# A minibinder against a LUD domain-containing protein

The starting design was a 63-residue minibinder that laid two strands and a helix against a LUD domain-containing protein from Bacteroidota.

Target sequence: MSREQILKAVKQNQPDSEGLPDGLGFAPIVYDDPVQKFSDVLTGIGGKIVRIESTTEIADYLKTHFTEGDRFVTVLDNIPGLEKLQLPEDPRALDGIEVALIAAEFGVSENGAVWVTEKVMRHRVLPFICQHLAVVLDPATILSNMHQAYEKIGQEDYGFAAFIAGPSKTADIEQSLVLGAHGPKTMTIFLLS

Starting binder: QKKKKKKKYIYPLVLSYYDEEDGEYNYFHVELFFNDEDGDEEEPEEELEYILELVIKKAEKNQ

Predicted starting complex, target first:
């Protein structure tokens, strides 16, 4: 059978499997190389992975790959070549953003999602209002599966946050609210070593 | 003595639009979390409507 069917069955695993056969639960997959798995999954759904050694590499990459607009913003400190978005928010400050650069707290290999909170995006609408979303991610934070992810966020203090899996050409609309509204056209993940 | 309970709200969303350049729909997948820790936050529906209003206005300007 397909790899997809096997992965779907594994998603229903209990977190503390002790080796008992159980038709109702399986242990979640923990990948040997979660960074490579994350990269493969994200690329497979249409995202882009860029490995960098310094944030000084980001502005040139963005400006050479996104040429339809000229406004490249970030909420992060010390990113040369990008406009630092000012707070508090003037609604006009959101006009015409070609690329927005934020950070993620961590990524998840099984679905290519990243976890972002108010701490790393600074403005609740920023990941949605830009034409192209760019995210800085520490590869050491990447978790294998959503079970690990939900355990981690259960211990965190946040007011607003999101899992973002980015744009794709396929819809998994099961249990999702589908809305006719433009999110970002693309998503680029900078894996910072 | 009144206890306020924290509430968590989770909205699994797919933002869809038709990309005329490639003739296909694009889907942006996001799961939003709202955590009302003190009971002072605006209703999550109002925050969601605010986000979507801005995204819709972006689409109108891009036409």
């Amino acid at each position: 059978m397909s790899r997809e069917q096997i992965l779907k069955a594994v998603k229903q695993n209990q977190p503390d499997s002790e080796g008992l056969p159980d038709g109702l639960g399986f242990a979640p997959i923990v990948y040997d190389d979660p960074v490579q798995k994350f990269s493969d999954v994200l690329t497979g759904i249409g995202g882009k992975i860029v490995r960098i050694e310094s944030t000084t590499e980001i502005a040139d990459y963005l400006k050479t790959h996104f040429t339809e607009g000229d406004r490249f913003v970030t909420v992060l400190d010390n990113i040369p070549g990008l406009e630092k978005l000012q707070l508090p928010e003037d609604p006009r400050a959101l006009d015409g953003i070609e690329v927005a650069l934020i950070a993620a707290e961590f990524g998840v290999s099984e679905n290519g999602a990243v976890w972002v909170t108010e701490k790393v995006m600074r403005h609740r609408v920023l990941p949605f209002i830009c034409q192209h979303l760019a995210v800085v991610l520490d590869p050491a934070t990447i978790l294998s599966n959503m079970h690990q992810a939900y355990e981690k966020i259960g211990q965190e203090d946040y007011g607003f946050a999101a899992f973002i899996a980015g744009p794709s050409k396929t819809a998994d609309i099961e249990q999702s609210l589908v809305l006719g509204a433009h999110g970002p056209k693309t998503m680029t993940i900078f894996l910072l070593s | 003595q009144k206890k306020k309970k924290k509430k968590k709200y989770i909205y699994p969303l797919v933002l869809s639009y038709y990309d005329e350049e490639d003739g296909e729909y694009n889907y942006f997948h996001v799961e939003l979390f709202f955590n009302d820790e003190d009971g002072d936050e605006e209703e999550p529906e109002e925050e969601l409507e605010y986000i979507l209003e801005l995204v819709i206005k972006k689409a109108e300007k891009n036409q």

The binder's first strand made backbone hydrogen bonds with the target loop around L177–A181. Its second strand ran along target G159–S168, and its helix covered target V125 and F128. All structures and effects on binding described here were computed, and are best read as plausible estimates rather than measurements. Each design was made from the best one so far, called the parent.

## 1. F33L+I51A+I56Q

Binder F33 sat among target W115, I153, Y158, A161 and F163. Binder I51 touched target V125, F128 and F160, while I56 grazed target A181. In the prediction, this mutant looked like a step backward. L33 kept part of its pocket, A51 only brushed target V125, and Q56 made no lasting contact. Lost hydrophobic packing, perhaps under the helix, was a plausible cause.

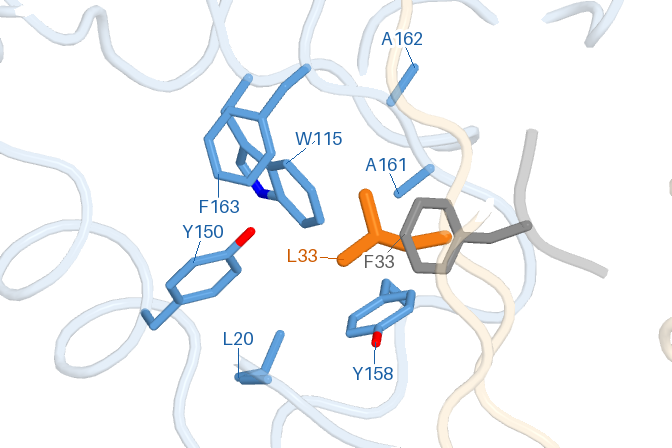
F33L beside target W115, Y158 and F163, with the old side chain gray, the new one orange and target residues blue. These views use one predicted model apiece and draw its polar contacts as dashes; the discussion ignores those that don't recur across predictions.

## 2. H29G+A59G

Binder H29 hydrogen-bonded to target A165, G166, S168 and T170, and A59 rested on target H182. The variant showed improved predicted binding and became the parent. G29 kept only the backbone bond to target A165, and G59 scarcely reached target H182. Binder V14 now paired with target S176 and V178, suggesting that removing bulk let the first strand settle into a different register.

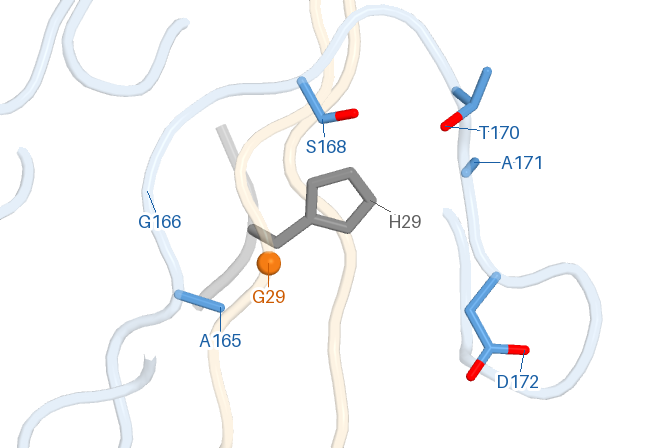
H29G near target A165, G166, S168 and T170.

## 3. L15M+V55I

Binder L15 lay against target V178, A181 and G183, and V55 against target F128, A181 and H182. The pair was predicted to make the binder bind worse. M15 touched target H182 and G183, while I55 and binder K58 lost their packing on that histidine. This patch seemed sensitive to shape even when hydrophobicity was conserved.

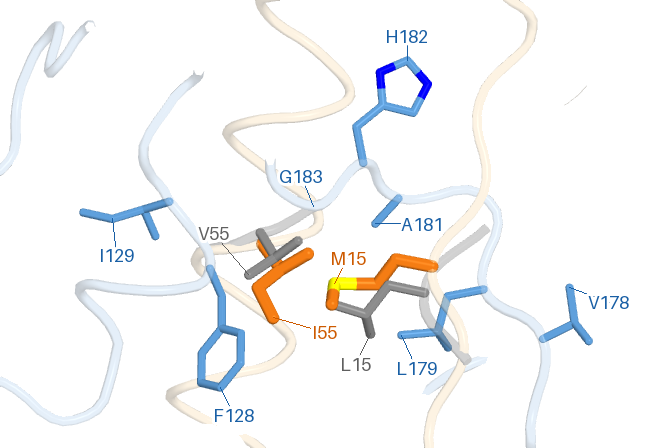
V55I and L15M around target F128, A181 and H182.

## 4. K8V+F28W+V55L+K57E

Binder K8 bonded to the backbone of target G154, and F28 occupied a pocket including target I164, P167 and P184. V55 touched target F128, A181 and H182, whereas K57 had no stable partner. The modelled mutant looked like an improvement, and all four substitutions were carried forward.

V8 met target L20. W28 reached target T186 and M187 and hydrogen-bonded to the P184 backbone. L55 extended to target V125 and I129, and E57 formed a salt bridge with target R92. Fuller packing and complementary charge could both have helped, but no substitution could be credited alone.

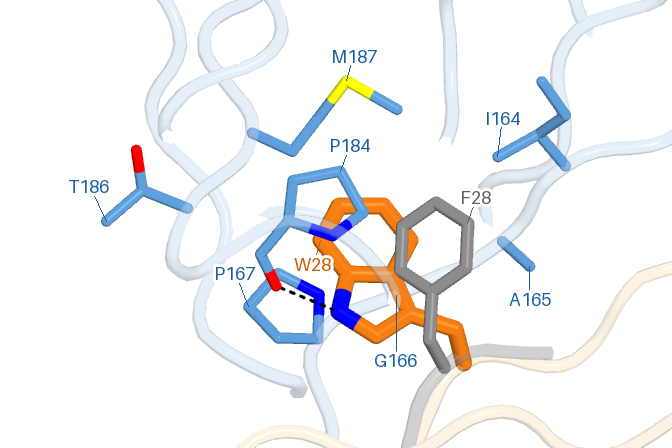
F28W among target I164, P167, P184, T186 and M187.

## 5. N26I+Y50E+K61R

Binder N26 touched target P167 and hydrogen-bonded to target K169, Y50 leaned on target P91, and K61 paired with target D95. The variant showed essentially unchanged computed binding, so the parent stayed. I26 kept only the proline contact, E50 had no steady partner, and R61 preserved the salt bridge. The lost contacts apparently contributed little.

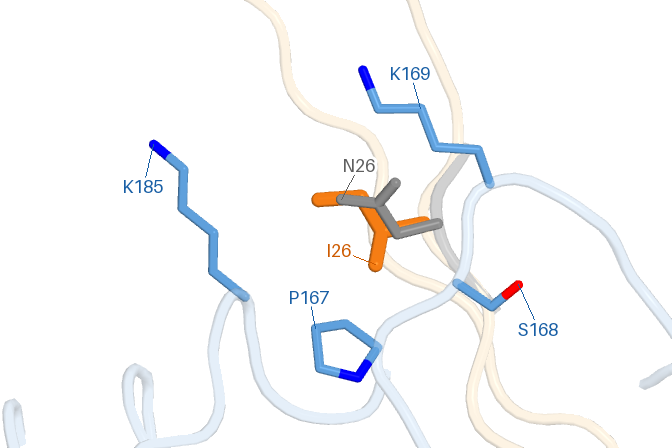
N26I beside target P167 and K169.

## 6. V8T+L13V+W28F+Y50E

Binder V8, L13 and Y50 touched target L20, V10 and P91 respectively, and W28 filled the pocket by target P184. With these substitutions the binder was expected to bind about the same, and they were not kept. T8 gained a backbone bond to target E18, while V13 and E50 made little or no contact. F28 retained most of the packing without the indole hydrogen bond, suggesting that an aromatic ring sufficed.

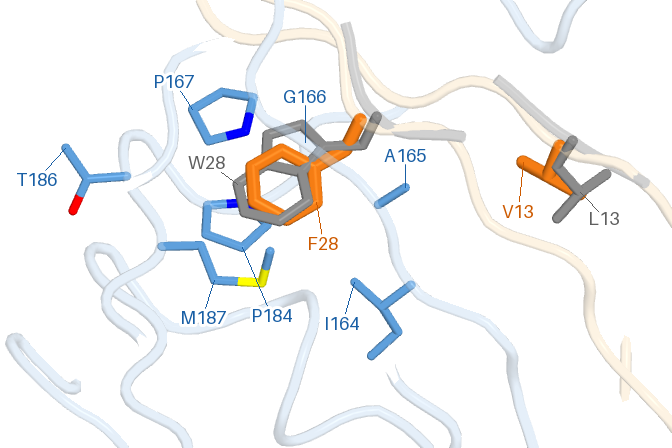
W28F and L13V, with target I164, P167, P184 and M187.

## 7. D36I+P44A+Y50E

Binder D36 and P44 had no lasting target contacts, and Y50 rested on target P91. This mutant looked like a gain in the prediction and became the parent. I36 merely grazed target G159, and neither A44 nor E50 engaged the target. The new contacts did not explain the gain, although a possible repulsion between binder E37 and target D157 disappeared.

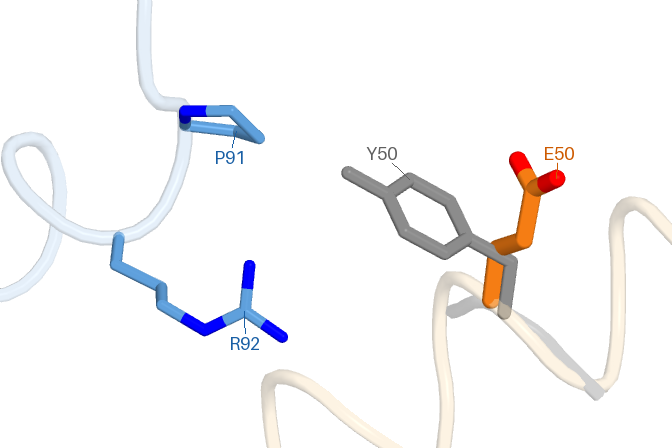
Y50E near target P91 and R92.

## 8. V8W+L54Y+I56Y+N62Q

Binder L54 touched target P91, R92 and V125, and I56 touched target A181. V8 and N62 skimmed target Y158 and H182 respectively. The variant showed reduced predicted binding. Y54 exchanged target R92 for H123, Y56 moved to target I6, and Q62 was unengaged. W8 lay on target L20 and Y158 while binder F33 and N35 lost their packing on that tyrosine, so the added rings may have displaced useful contacts.

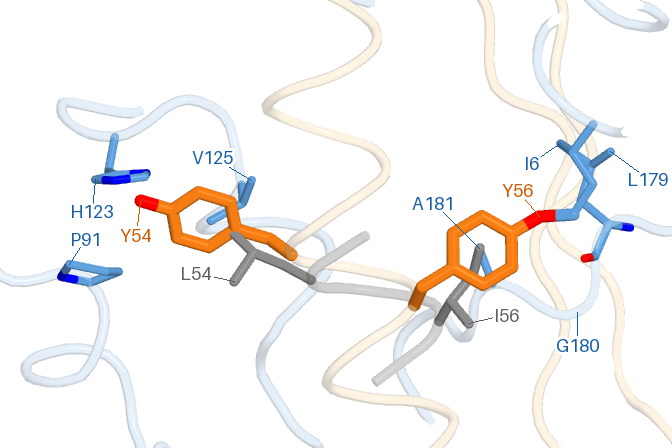
L54Y and I56Y with target I6, P91, H123 and V125.

## 9. V14L+L55F

Binder V14 paired with the backbone of target S176 and V178, and L55 nestled among target V125, F128, I129 and A181. These substitutions were predicted to make binding far worse. L14 touched target A171 and L177 but lost its backbone pairing, and F55 lost target V125 and I129. A loosened strand, an ill-fitting ring or both could have been responsible.

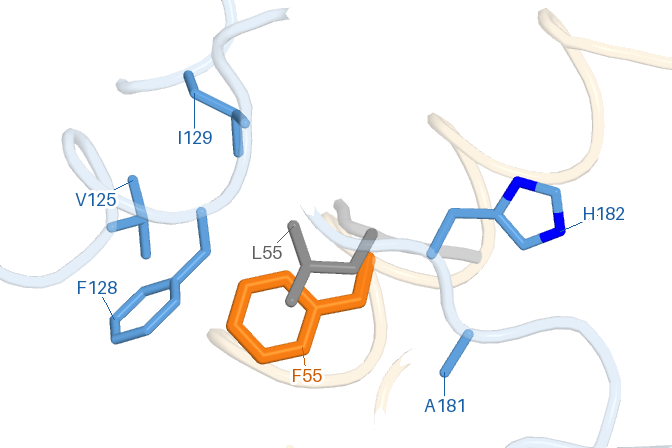
L55F among target V125, F128, I129 and A181.

## 10. V14I+F33L

Binder V14 held the strand against target S176–V178, and F33 filled the pocket around target W115. The modelled mutant looked like a wash, and the parent was retained. I14 preserved the backbone pairing, perhaps because it is β-branched like valine, and added target A171. L33 packed only on target W115 but kept its backbone bond, so the ring was either dispensable or compensated for.

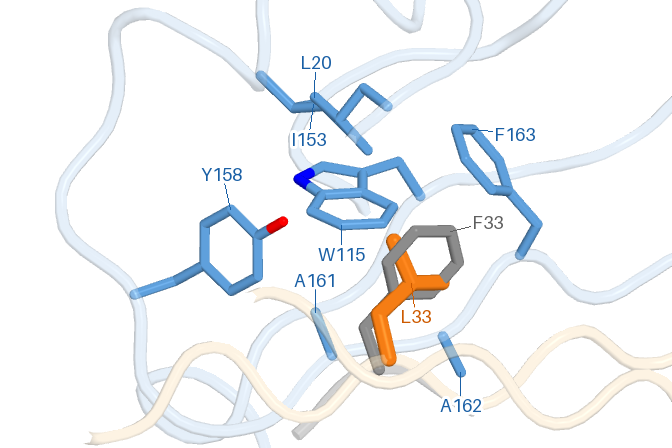
F33L near target W115, I153, Y158 and F163.

## 11. V30I+L48K+L54A

Binder V30 touched target F128, L48 brushed target V10, and L54 covered target P91, R92 and V125. The variant showed weaker computed binding. I30 added target I164, K48 grazed target Q14, and A54 hardly reached target V125 and I129. Shortening the leucine plausibly deprived the helix of support.

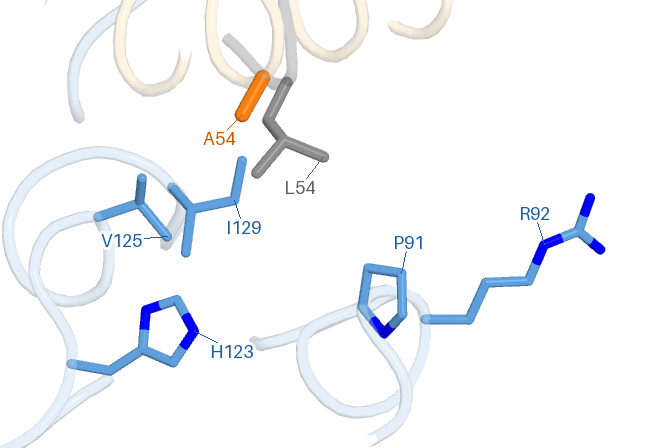
L54A beside target P91, R92 and V125.

## 12. D22E+G29P+D40N

Binder D22 formed a salt bridge with target K169, G29 bonded to the backbone of target A165, and D40 had no steady partner. The changes were predicted to make the binder bind less well. E22 lost the bridge, P29 kept the bond and pressed on target A165, and N40 stayed free. The missing charge pair or proline's restricted backbone may have been the cost.

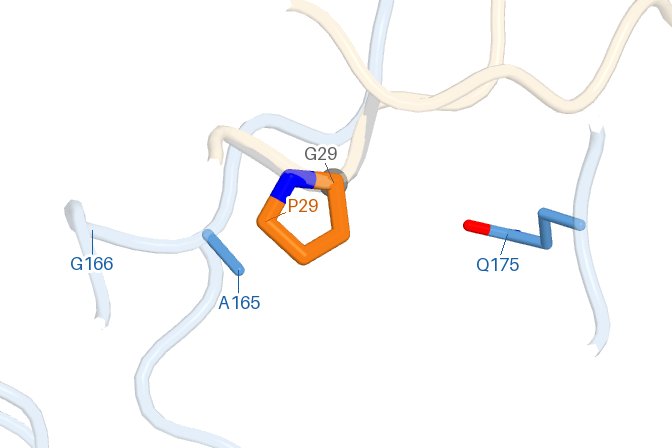
G29P next to target A165 and G166.

## 13. N26K+F33Y+F34L+E45A

Binder N26 bonded to target K169, F33 and F34 lay on target W115 and F160 respectively, and E45 paired with target K11. In the prediction, the mutant looked like a setback. K26 lost its contacts, Y33 bonded to target Y150 but left I153 and Y158, and L34 still touched target F160. A45 traded the salt bridge for packing on target L7. Poorer charge matching near the target's lysines was one likely factor.

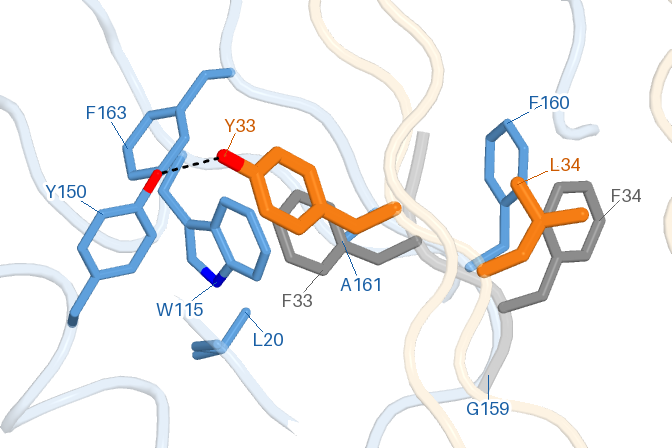
F33Y and F34L with target W115, Y150 and F160.

## 14. L13W+N26E+V30F+L52G

Binder L13 and L52 both touched target V178, N26 bonded to target K169, and V30 met target F128. The variant showed greatly reduced predicted binding. It could not be placed reliably on the target, so its contacts were unknown. Adding two large rings while putting glycine in the helix may have disrupted the fit or the fold.

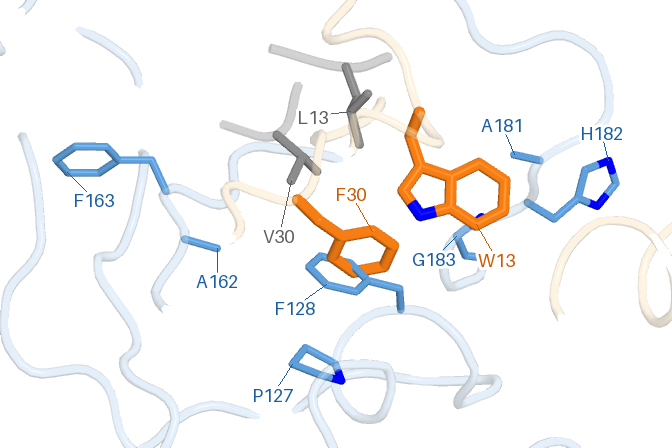
L13W and V30F, overlaid on the parent's pose, near target F128, F163 and A181.

## 15. L15R+G29S+I36V+L52Y

Binder L15 sat against target F128, A181 and G183. G29 bonded to target A165, I36 skimmed target G159, and L52 touched target V178. The substitutions were expected to make binding much worse. R15 lost target A181, S29 kept its bond, V36 was unengaged, and Y52 added target V10. Arginine's charge probably suited the nonpolar patch poorly, though its effect was not isolated.

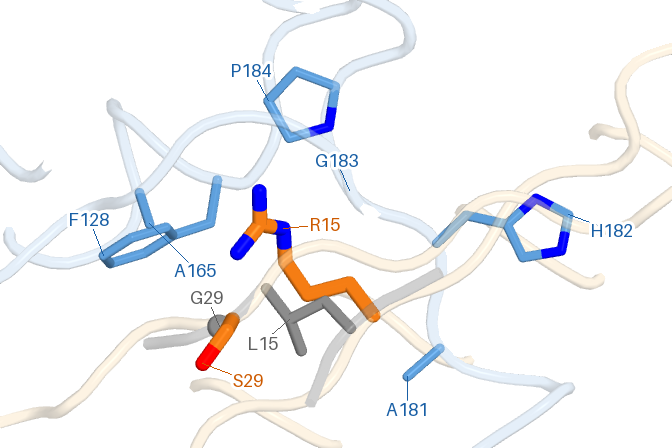
L15R and G29S near target F128, A165, A181 and G183.

## The best design and what the target favored

Design 7 was the best overall, with far better predicted binding than the start. It carried K8V+F28W+H29G+D36I+P44A+Y50E+V55L+K57E+A59G.

Final binder: QKKKKKKVYIYPLVLSYYDEEDGEYNYWGVELFFNIEDGDEEEAEEELEEILELLIEKGEKNQ

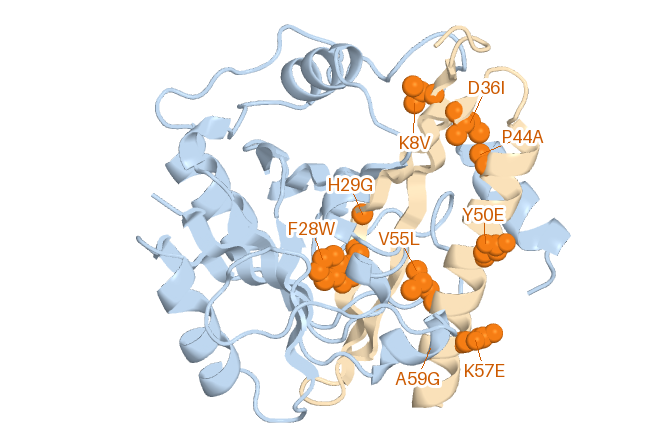
The final complex, with the target pale blue, the binder pale orange and side chains that differ from the start as orange spheres.

The predictions favored two strands paired with the target backbone through binder positions 14, 16 and alternate residues from 27 to 35, with a β-branched residue at 14 and glycine at 29. An aromatic residue at 28 filled the pocket by target P167. Phenylalanine at 33 packed most fully around target W115, although leucine was tolerated in one combination. Around target V125 and F128, the favored binder residues were aliphatic: leucine at 15, 54 and 55, and valine at 30. At the rim, binder D22, E45, E57 and K61 complemented target K169, K11, R92 and D95.

Designs fared worse in the predictions when they included large rings at binder positions 13, 30, 52 or 54–56, alanine at 51 or 54, charge at 15, or proline at 29. Because substitutions always came in groups, each of these preferences remained an inference.